The starting design was an antibody Fv that sat against a largely helical, acidic face of its target, a bacterial barstar (barnase inhibitor) domain-containing protein.

Target sequence: MATVQLAGDRITDWDSFHTESAQAFGFPDFYGRNMDAWVDCLSYLRDDEGMCRFKLKPKEVLTIEISHSADLHKRLPDLVEDVEFCCTAINDRCEDYGEPPVIELVWK

Starting design: VH: EVTLKESGPALVKPTQTLTLTCTFSGFSFNTPGLSIGWIRQPPGKALEWLANILASDVKVYNPSLKNRLTISKDTSKNQVVLTMTNMDPVDTATYYCARKNYYGFDVWGQGTMVTVSS VL: DIQMTQSPSSLSASVGDRVTITCLASEDIYGNLAWYQQKPGKAPKLLIYAADNLESGVPSRFSGSGSGTDYTLTISSLQPEDFATYYCQQTLKIVTTFGGGTKVEIK

This is the structural model for those sequences.
Amino acid sequence: MATVQLAGDRITDWDSFHTESAQAFGFPDFYGRNMDAWVDCLSYLRDDEGMCRFKLKPKEVLTIEISHSADLHKRLPDLVEDVEFCCTAINDRCEDYGEPPVIELVWK
Amino acid sequence: EVTLKESGPALVKPTQTLTLTCTFSGFSFNTPGLSIGWIRQPPGKALEWLANILASDVKVYNPSLKNRLTISKDTSKNQVVLTMTNMDPVDTATYYCARKNYYGFDVWGQGTMVTVSS
Amino acid sequence: DIQMTQSPSSLSASVGDRVTITCLASEDIYGNLAWYQQKPGKAPKLLIYAADNLESGVPSRFSGSGSGTDYTLTISSLQPEDFATYYCQQTLKIVTTFGGGTKVEIK
Repeated sequence: MATVQLAGDRITDWDSFHTESAQAFGFPDFYGRNMDAWVDCLSYLRDDEGMCRFKLKPKEVLTIEISHSADLHKRLPDLVEDVEFCCTAINDRCEDYGEPPVIELVWK
Repeated sequence: EVTLKESGPALVKPTQTLTLTCTFSGFSFNTPGLSIGWIRQPPGKALEWLANILASDVKVYNPSLKNRLTISKDTSKNQVVLTMTNMDPVDTATYYCARKNYYGFDVWGQGTMVTVSS
Repeated sequence: DIQMTQSPSSLSASVGDRVTITCLASEDIYGNLAWYQQKPGKAPKLLIYAADNLESGVPSRFSGSGSGTDYTLTISSLQPEDFATYYCQQTLKIVTTFGGGTKVEIK
């Protein structure tokens, strides 16, 4: 089981979201700081050549815990919505292959 | 030389399902950072993004067209396929496929005009 | 979704003119902006990516600038082949959106 934590009170805009994400997930130095890049970096979690510090075993799940989430939802509802949308797209790929979801998004 | 080419019917009737094929060449669609997407343009109007499929096979769709779109790829044929259900005259447009990197659509097909009329 | 508003919707200019087109995003997009040129009957062509980076093969008379919500495409000396419609696009969010277009016409 793998878990990564993001402090929602450190996320004040999209720029800080990408900074916190790049640090927490260990994205490459060339990380493009947009949601295309975010999705792409998290699309290979169970693959041999990943783009973040997590390399999951078959059926293993990465839990993404985002703290202070009630306040984050009030301040940045569009960001929250897009993060959920992207996690769903990544998990839908797993379903296409007959595999369990790879990401569990937990709002704390 | 990188190329993409759209193919499919020029005319569909309302309620029918549209299937469009994008055939690409000149690049490998198996590396991170690339996707192929579909964009449409009604006559005289602006561009509207429809869907992307990433090299990883992750698929993203315009939520305003929710449940009408399906995108897939067949790497053995160098093809990306879009289906769009329940076509309506307002869907009359030129449909483009294009290759996307993280920063934009850097190569486009010539487009294919699809007219939806009874 | 992020709304992209282009202005003007059309303009008339003469060869040699300096042309400026603006694109306003409904929220900060942190430089995640692309510009496209589209001639009648043709597919769009990428000109500028990441707000101010010139795509390979694009003439140096084209430039992009801006930050936050306000972005600008400039053509320093308009040429006959530059009469076209120009679109901006935000690439920050996974749901990407285009502006309404700016048509540049011969005066």

All structures and binding outcomes here were computed, and none was measured in an assay. Numbering is sequential along each chain, and residues without a VH or VL label belong to the target.

VH Y102 lay against D36, A37 and D40, and VH K100 formed a salt bridge with D36. The second VH loop reached Y44, R93 and Y97. VL Y30, VL L92 and VL K93 gathered around W14, while VL I94 rested among M35, D36, V39, F85 and C86. This was the first working design, meaning the best so far, against which the next trial was judged.

In trial 1, VH Y103F left predicted affinity about where it was. Both rings only grazed G32 and N34, so the hydroxyl seemed to contribute little. The tyrosine stayed.

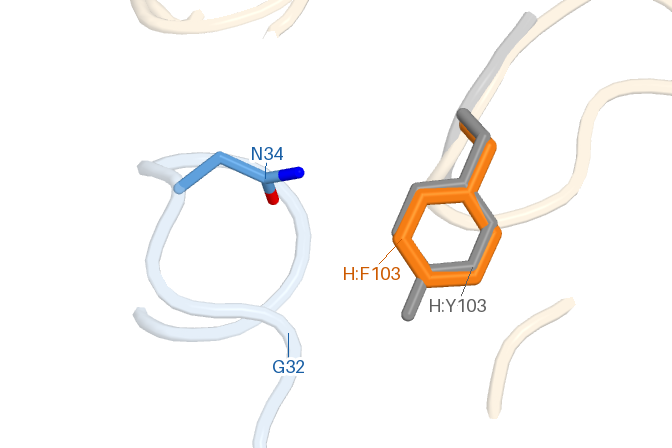
VH Y103F, with the old side chain in gray, the new one in orange, and target G32 and N34 in blue. Each close-up shows one of several predicted models, with close polar atoms joined by dashes; the discussion ignores those that don't recur across predictions.

Trial 2 compared VH L54W with the working design, and the prediction was better. Leucine had touched D40, whereas tryptophan spread over D36, V39 and D40, suggesting that a broad ring covered this helix more fully. Elsewhere, VL I94 gained a backbone hydrogen bond to D82. The mutation was carried forward.

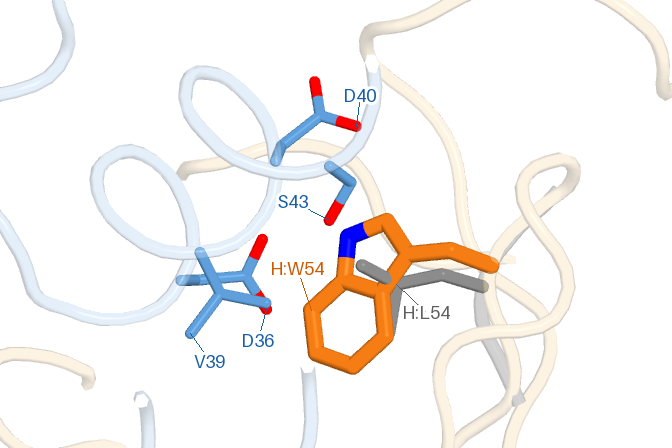
VH L54W beside target D36, V39, D40 and S43.

The short version for trial 3, VH Y102W, was better predicted binding. Tryptophan preserved the hydrogen bond to D40 and the backbone bond to N34, and extended the packing to F30, Y31, G32, C41 and M51. The indole probably suited this site by pairing a large nonpolar surface with a hydrogen-bond donor. It joined the working design.

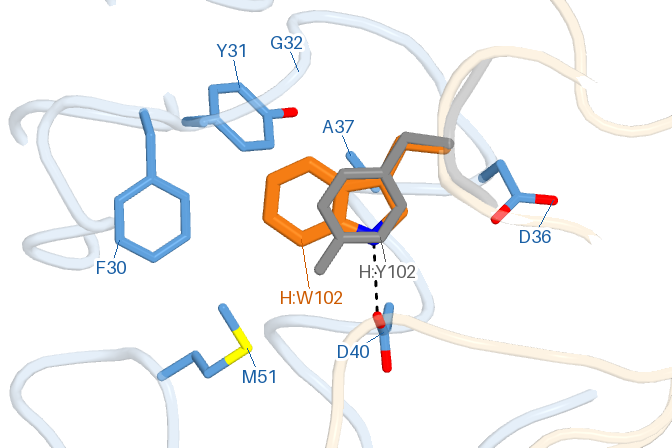
VH Y102W among target F30, Y31, G32, A37, D40 and M51.

Applied in trial 4, VH G33A + VH S56W + VL K93Y + VL I94K strongly disfavored predicted binding and was discarded. No reliable pose emerged, so the new contacts were unknown. A lysine at VL 94 may have been costly beside nonpolar M35, F85 and C86, but any of the mutations could have contributed.

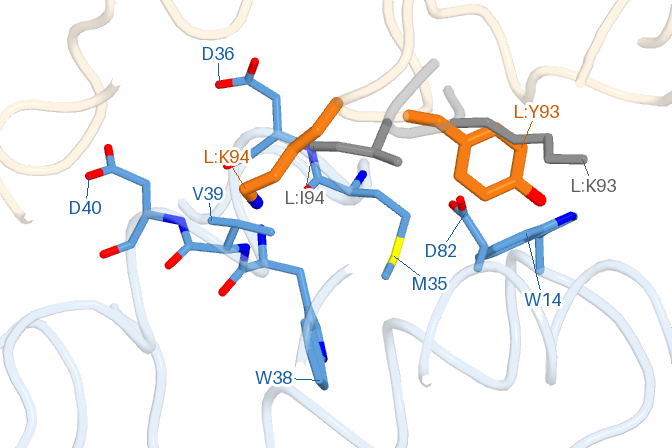
VL I94K and VL K93Y laid onto the earlier pose, near target W14, M35, V39 and D82.

Trial 5 introduced VL I94L, and modelled affinity was maintained. Leucine still met M35, F85 and C86, trading D82 for D36 and V39, so the patch appeared to accept either aliphatic shape. VH W54 lost its packing without evident cost, a warning that contacts alone did not explain its earlier benefit. Isoleucine was kept.

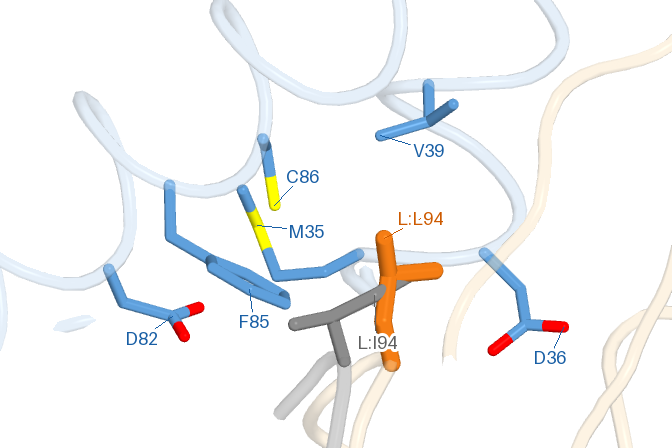
VL I94L with target M35, D36, V39, D82, F85 and C86.

With VH V60L in trial 6, predicted affinity held at the level of the working design. The longer side chain reached V39 and A89 as well as F85, and VL K93 exchanged packing against D82 for a salt bridge with D78. The extra reach brought no clear benefit, and valine remained.

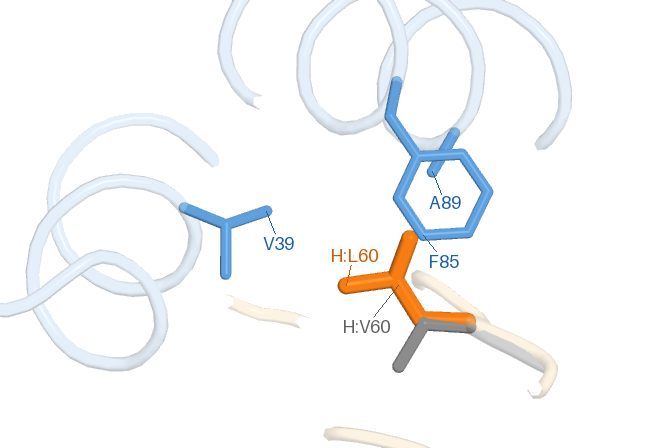
VH V60L next to target V39, F85 and A89.

Trial 7 set VH P32N + VH V58T + VH Y103F + VL L92W against the working design, and predicted binding was far worse. VL W92 added contact with H18 and N34, but VH N32 lost the proline's hold on Y44 and M51. VH T58 hydrogen-bonded to S43 while leaving I90 and R93. Lost packing may have outweighed the gains, and the set was dropped.

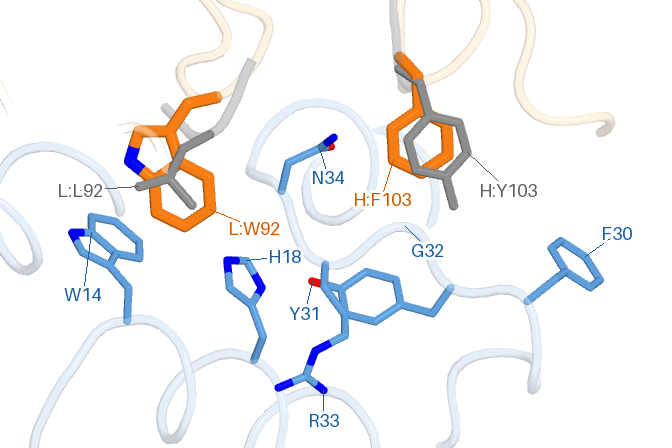
VL L92W and VH Y103F with target W14, H18, G32 and N34.

For trial 8, VH L34D + VH N101P + VH W102Y + VL I94F, the predicted outcome was much weaker binding. The pose shifted, and VH Y102 lacked the tryptophan's broad packing and its bond to D40. Neither VH D34 nor VH P101 engaged the target steadily, although VL F94 stayed in its patch. The reversion was a plausible contributor, given trial 3. Nothing was kept.

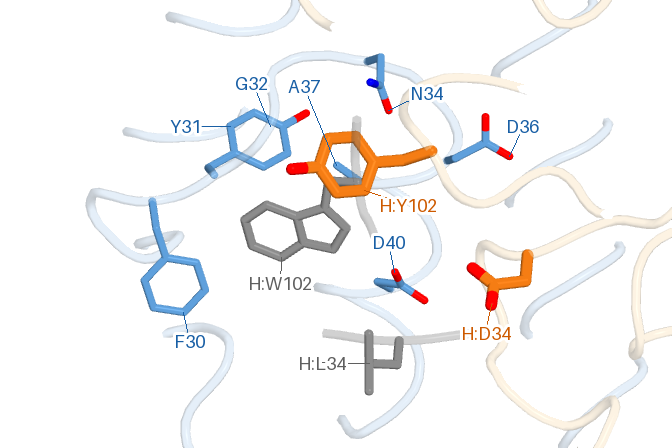
VH W102Y and VH L34D near target F30, Y31, N34, D36 and D40.

Made on the working design in trial 9, VH V58Q disfavored modelled binding. Valine had nestled against A89, I90 and R93, whereas glutamine lay along F85, T88 and A89. VH P32 also lost M51, and VH W54 lost D36 and V39. A compact nonpolar side chain seemed to fit here better than a long polar one, and valine stayed.

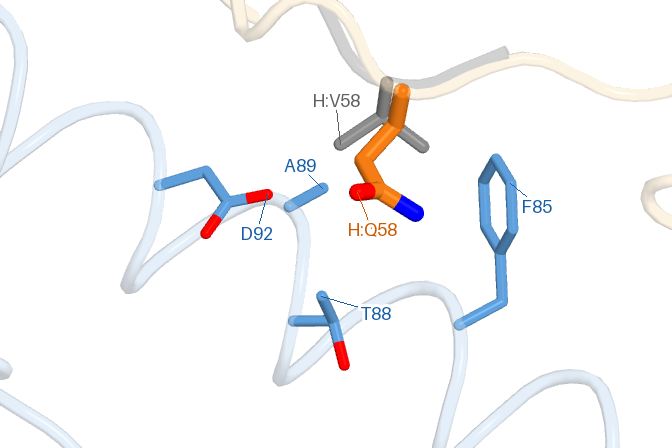
VH V58Q, with the old binder laid onto the new pose, near target F85, T88, A89 and D92.

Trial 10 introduced VH S56R + VH V58D + VL E27I + VL K93E, and computed affinity worsened sharply. Salt bridges formed from VH R56 to D47 and from VH D58 to R93. However, VH D58 also pressed a charge against nonpolar V39 and I90, and VL E93 sat close to the similarly charged D82. Those penalties may have dominated, and the set was rejected.

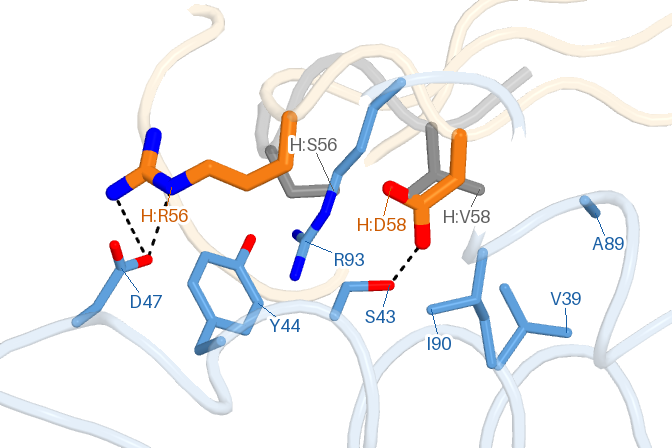
VH V58D and VH S56R with target V39, S43, Y44, D47, I90 and R93.

After VH L34K + VL Y30K + VL N32H + VL I94V in trial 11, predicted affinity was greatly diminished. The replaced residues had supplied packing around W14, a hydrogen bond to N34 and contact with the F85 patch. The variant could not be placed with confidence, so the cause remained unclear. It was set aside.

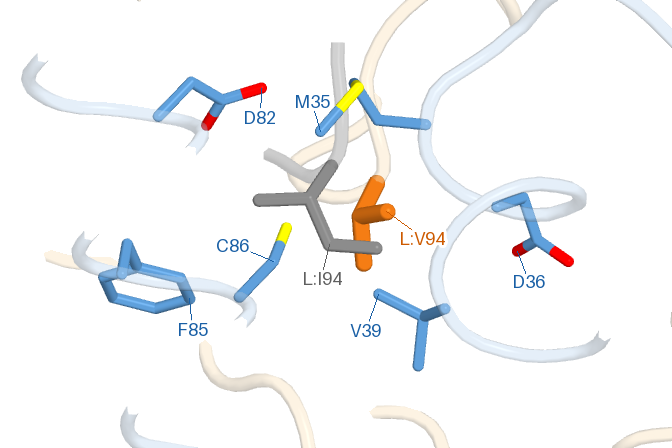
VL I94V laid onto the earlier pose, beside target M35, D82, F85 and C86.

Trial 12 compared VH D57F + VH Y61L + VH K100R + VL N32I with the working design, and the prediction was far worse. VH R100 preserved the salt bridge with D36, and VH 61 still only brushed F85. VH F57 and VL I32 touched Y97 and N34, respectively, but no longer hydrogen-bonded to them. Leaving those polar groups unpartnered may have been costly. None of the mutations was adopted.

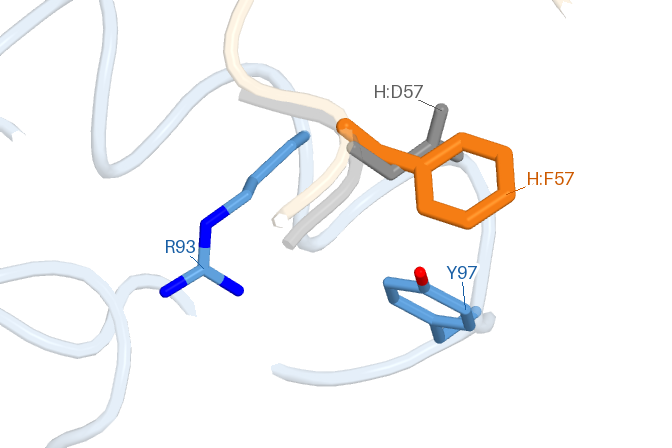
VH D57F beside target R93 and Y97.

In short, trial 13, VH F29L + VH W54R + VH W102Y + VL K93G, was expected to bind much more weakly. VH R54 formed salt bridges with D36 and D40, but VH Y102 covered less of the target, and VL G93 gave up packing against W14 and D82. Charge pairing apparently could not make up for the combined losses, and the working design stood.

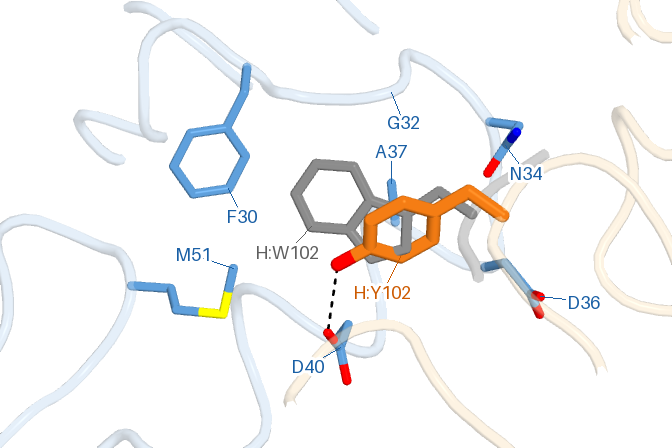
VH W102Y among target F30, G32, D36, A37, D40 and M51.

Applied again in trial 14, now alongside VH W54 and VH W102, VH Y103F was neutral for predicted binding. Either ring rested on G32, again suggesting a dispensable hydroxyl. The mutation was not taken up.

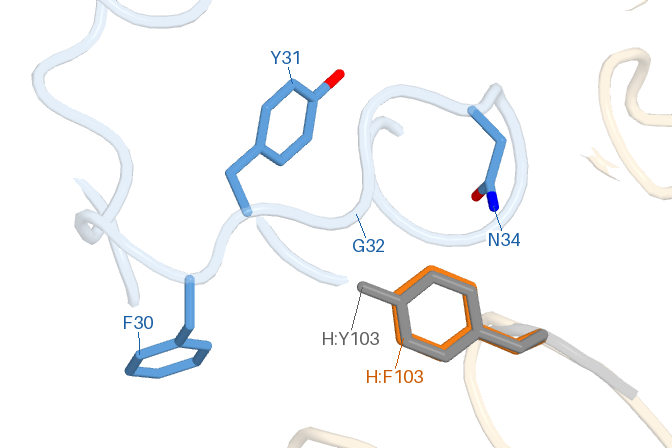
VH Y103F near target F30, Y31, G32 and N34.

Trial 15 introduced VH W102F, and modelled affinity fell steeply. Phenylalanine kept much of the packing and the backbone bond to N34, but lost Y31, C41 and the hydrogen bond to D40. Unlike tyrosine or tryptophan, it had no side-chain donor, so it may have covered that carboxylate without satisfying it. Tryptophan stayed.

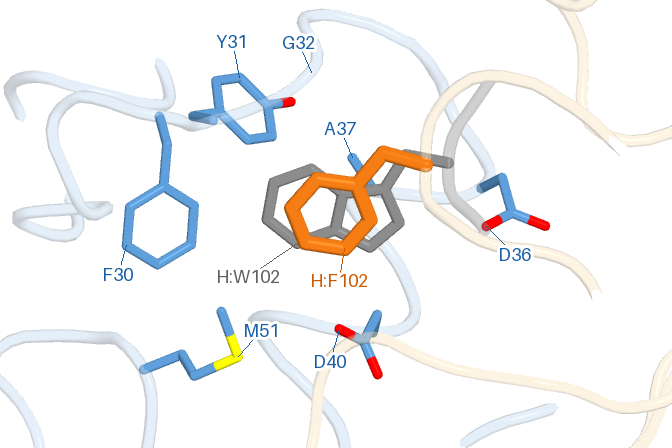
VH W102F with target F30, Y31, G32, A37, D40 and M51.

With VH W54M + VH D57E + VH V58L + VH Y103N in trial 16, predicted affinity dropped below that of the working design. VH E57 kept the bond to Y97, but VH M54 lost D36, VH L58 traded R93 for V39, and VH N103 came away from G32. VL I94 also lost M35 and D82. No single loss could be blamed, and the set was dropped.

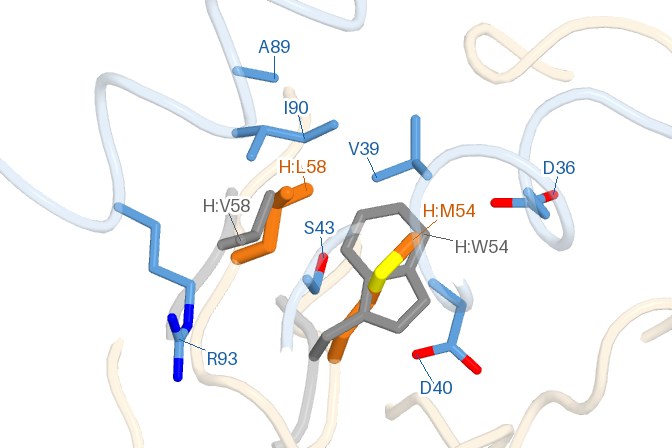
VH V58L and VH W54M with target D36, V39, D40, A89, I90 and R93.

Trial 17 set VH S35G + VH N101T + VH Y103F + VL K93R against the working design, and the prediction was better. VL R93 kept the lysine's contact with W14 and D82 and added salt bridges with D78 and D82, as its broad guanidinium group might be expected to allow. VH G35 and VH T101 had little or no target contact, and VH F103 still rested on G32. The arginine offered the most visible explanation, but no variant isolated it. All were carried forward.

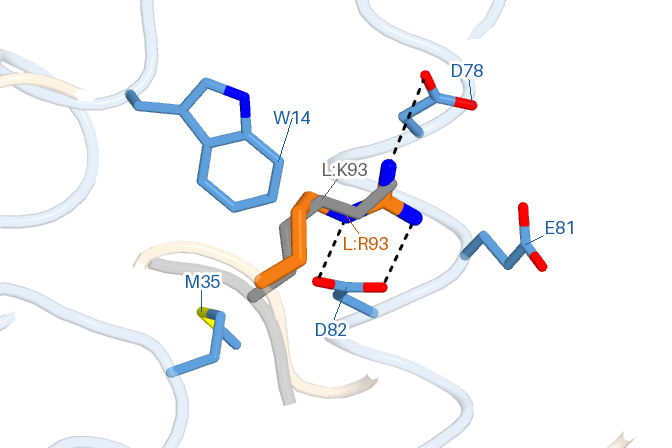
VL K93R among target W14, M35, D78, E81 and D82.

The best design overall was therefore VH S35G + VH L54W + VH N101T + VH Y102W + VH Y103F + VL K93R. It was predicted to bind far better than the start, with a confidently modelled interface.

Final design: VH: EVTLKESGPALVKPTQTLTLTCTFSGFSFNTPGLGIGWIRQPPGKALEWLANIWASDVKVYNPSLKNRLTISKDTSKNQVVLTMTNMDPVDTATYYCARKTWFGFDVWGQGTMVTVSS VL: DIQMTQSPSSLSASVGDRVTITCLASEDIYGNLAWYQQKPGKAPKLLIYAADNLESGVPSRFSGSGSGTDYTLTISSLQPEDFATYYCQQTLRIVTTFGGGTKVEIK

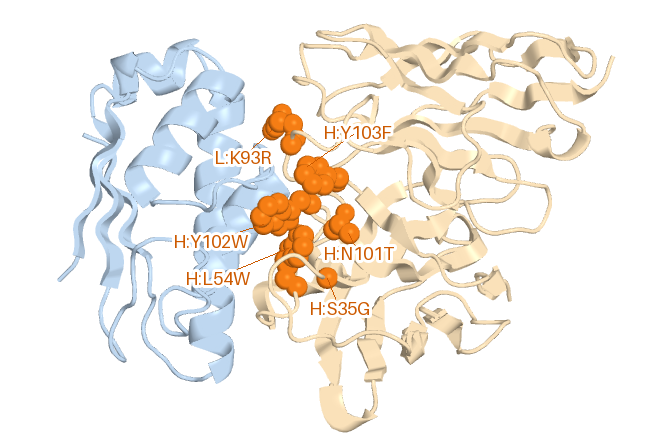
The whole final complex, with the target in pale blue, the binder in pale orange and side chains that differ from the start as orange spheres.

Against this target, the predictions most clearly favored tryptophan at VH 102, where it packed broadly and hydrogen-bonded to D40. They also preferred tryptophan to leucine at VH 54, and compact valine at VH 58. Isoleucine or leucine served at VL 94, valine or leucine at VH 60, and tyrosine or phenylalanine at VH 103. On the weaker evidence of combined mutations, they favored arginine at VL 93 facing D78 and D82, proline at VH 32 against Y44 and M51, and hydrogen-bonding side chains at VH 57 and VL 32.

The predictions argued against a smaller or donor-free ring at VH 102 and glutamine at VH 58. More tentatively, they disfavored charges against nonpolar patches, an acid beside D82, and giving up close packing in exchange for new salt bridges.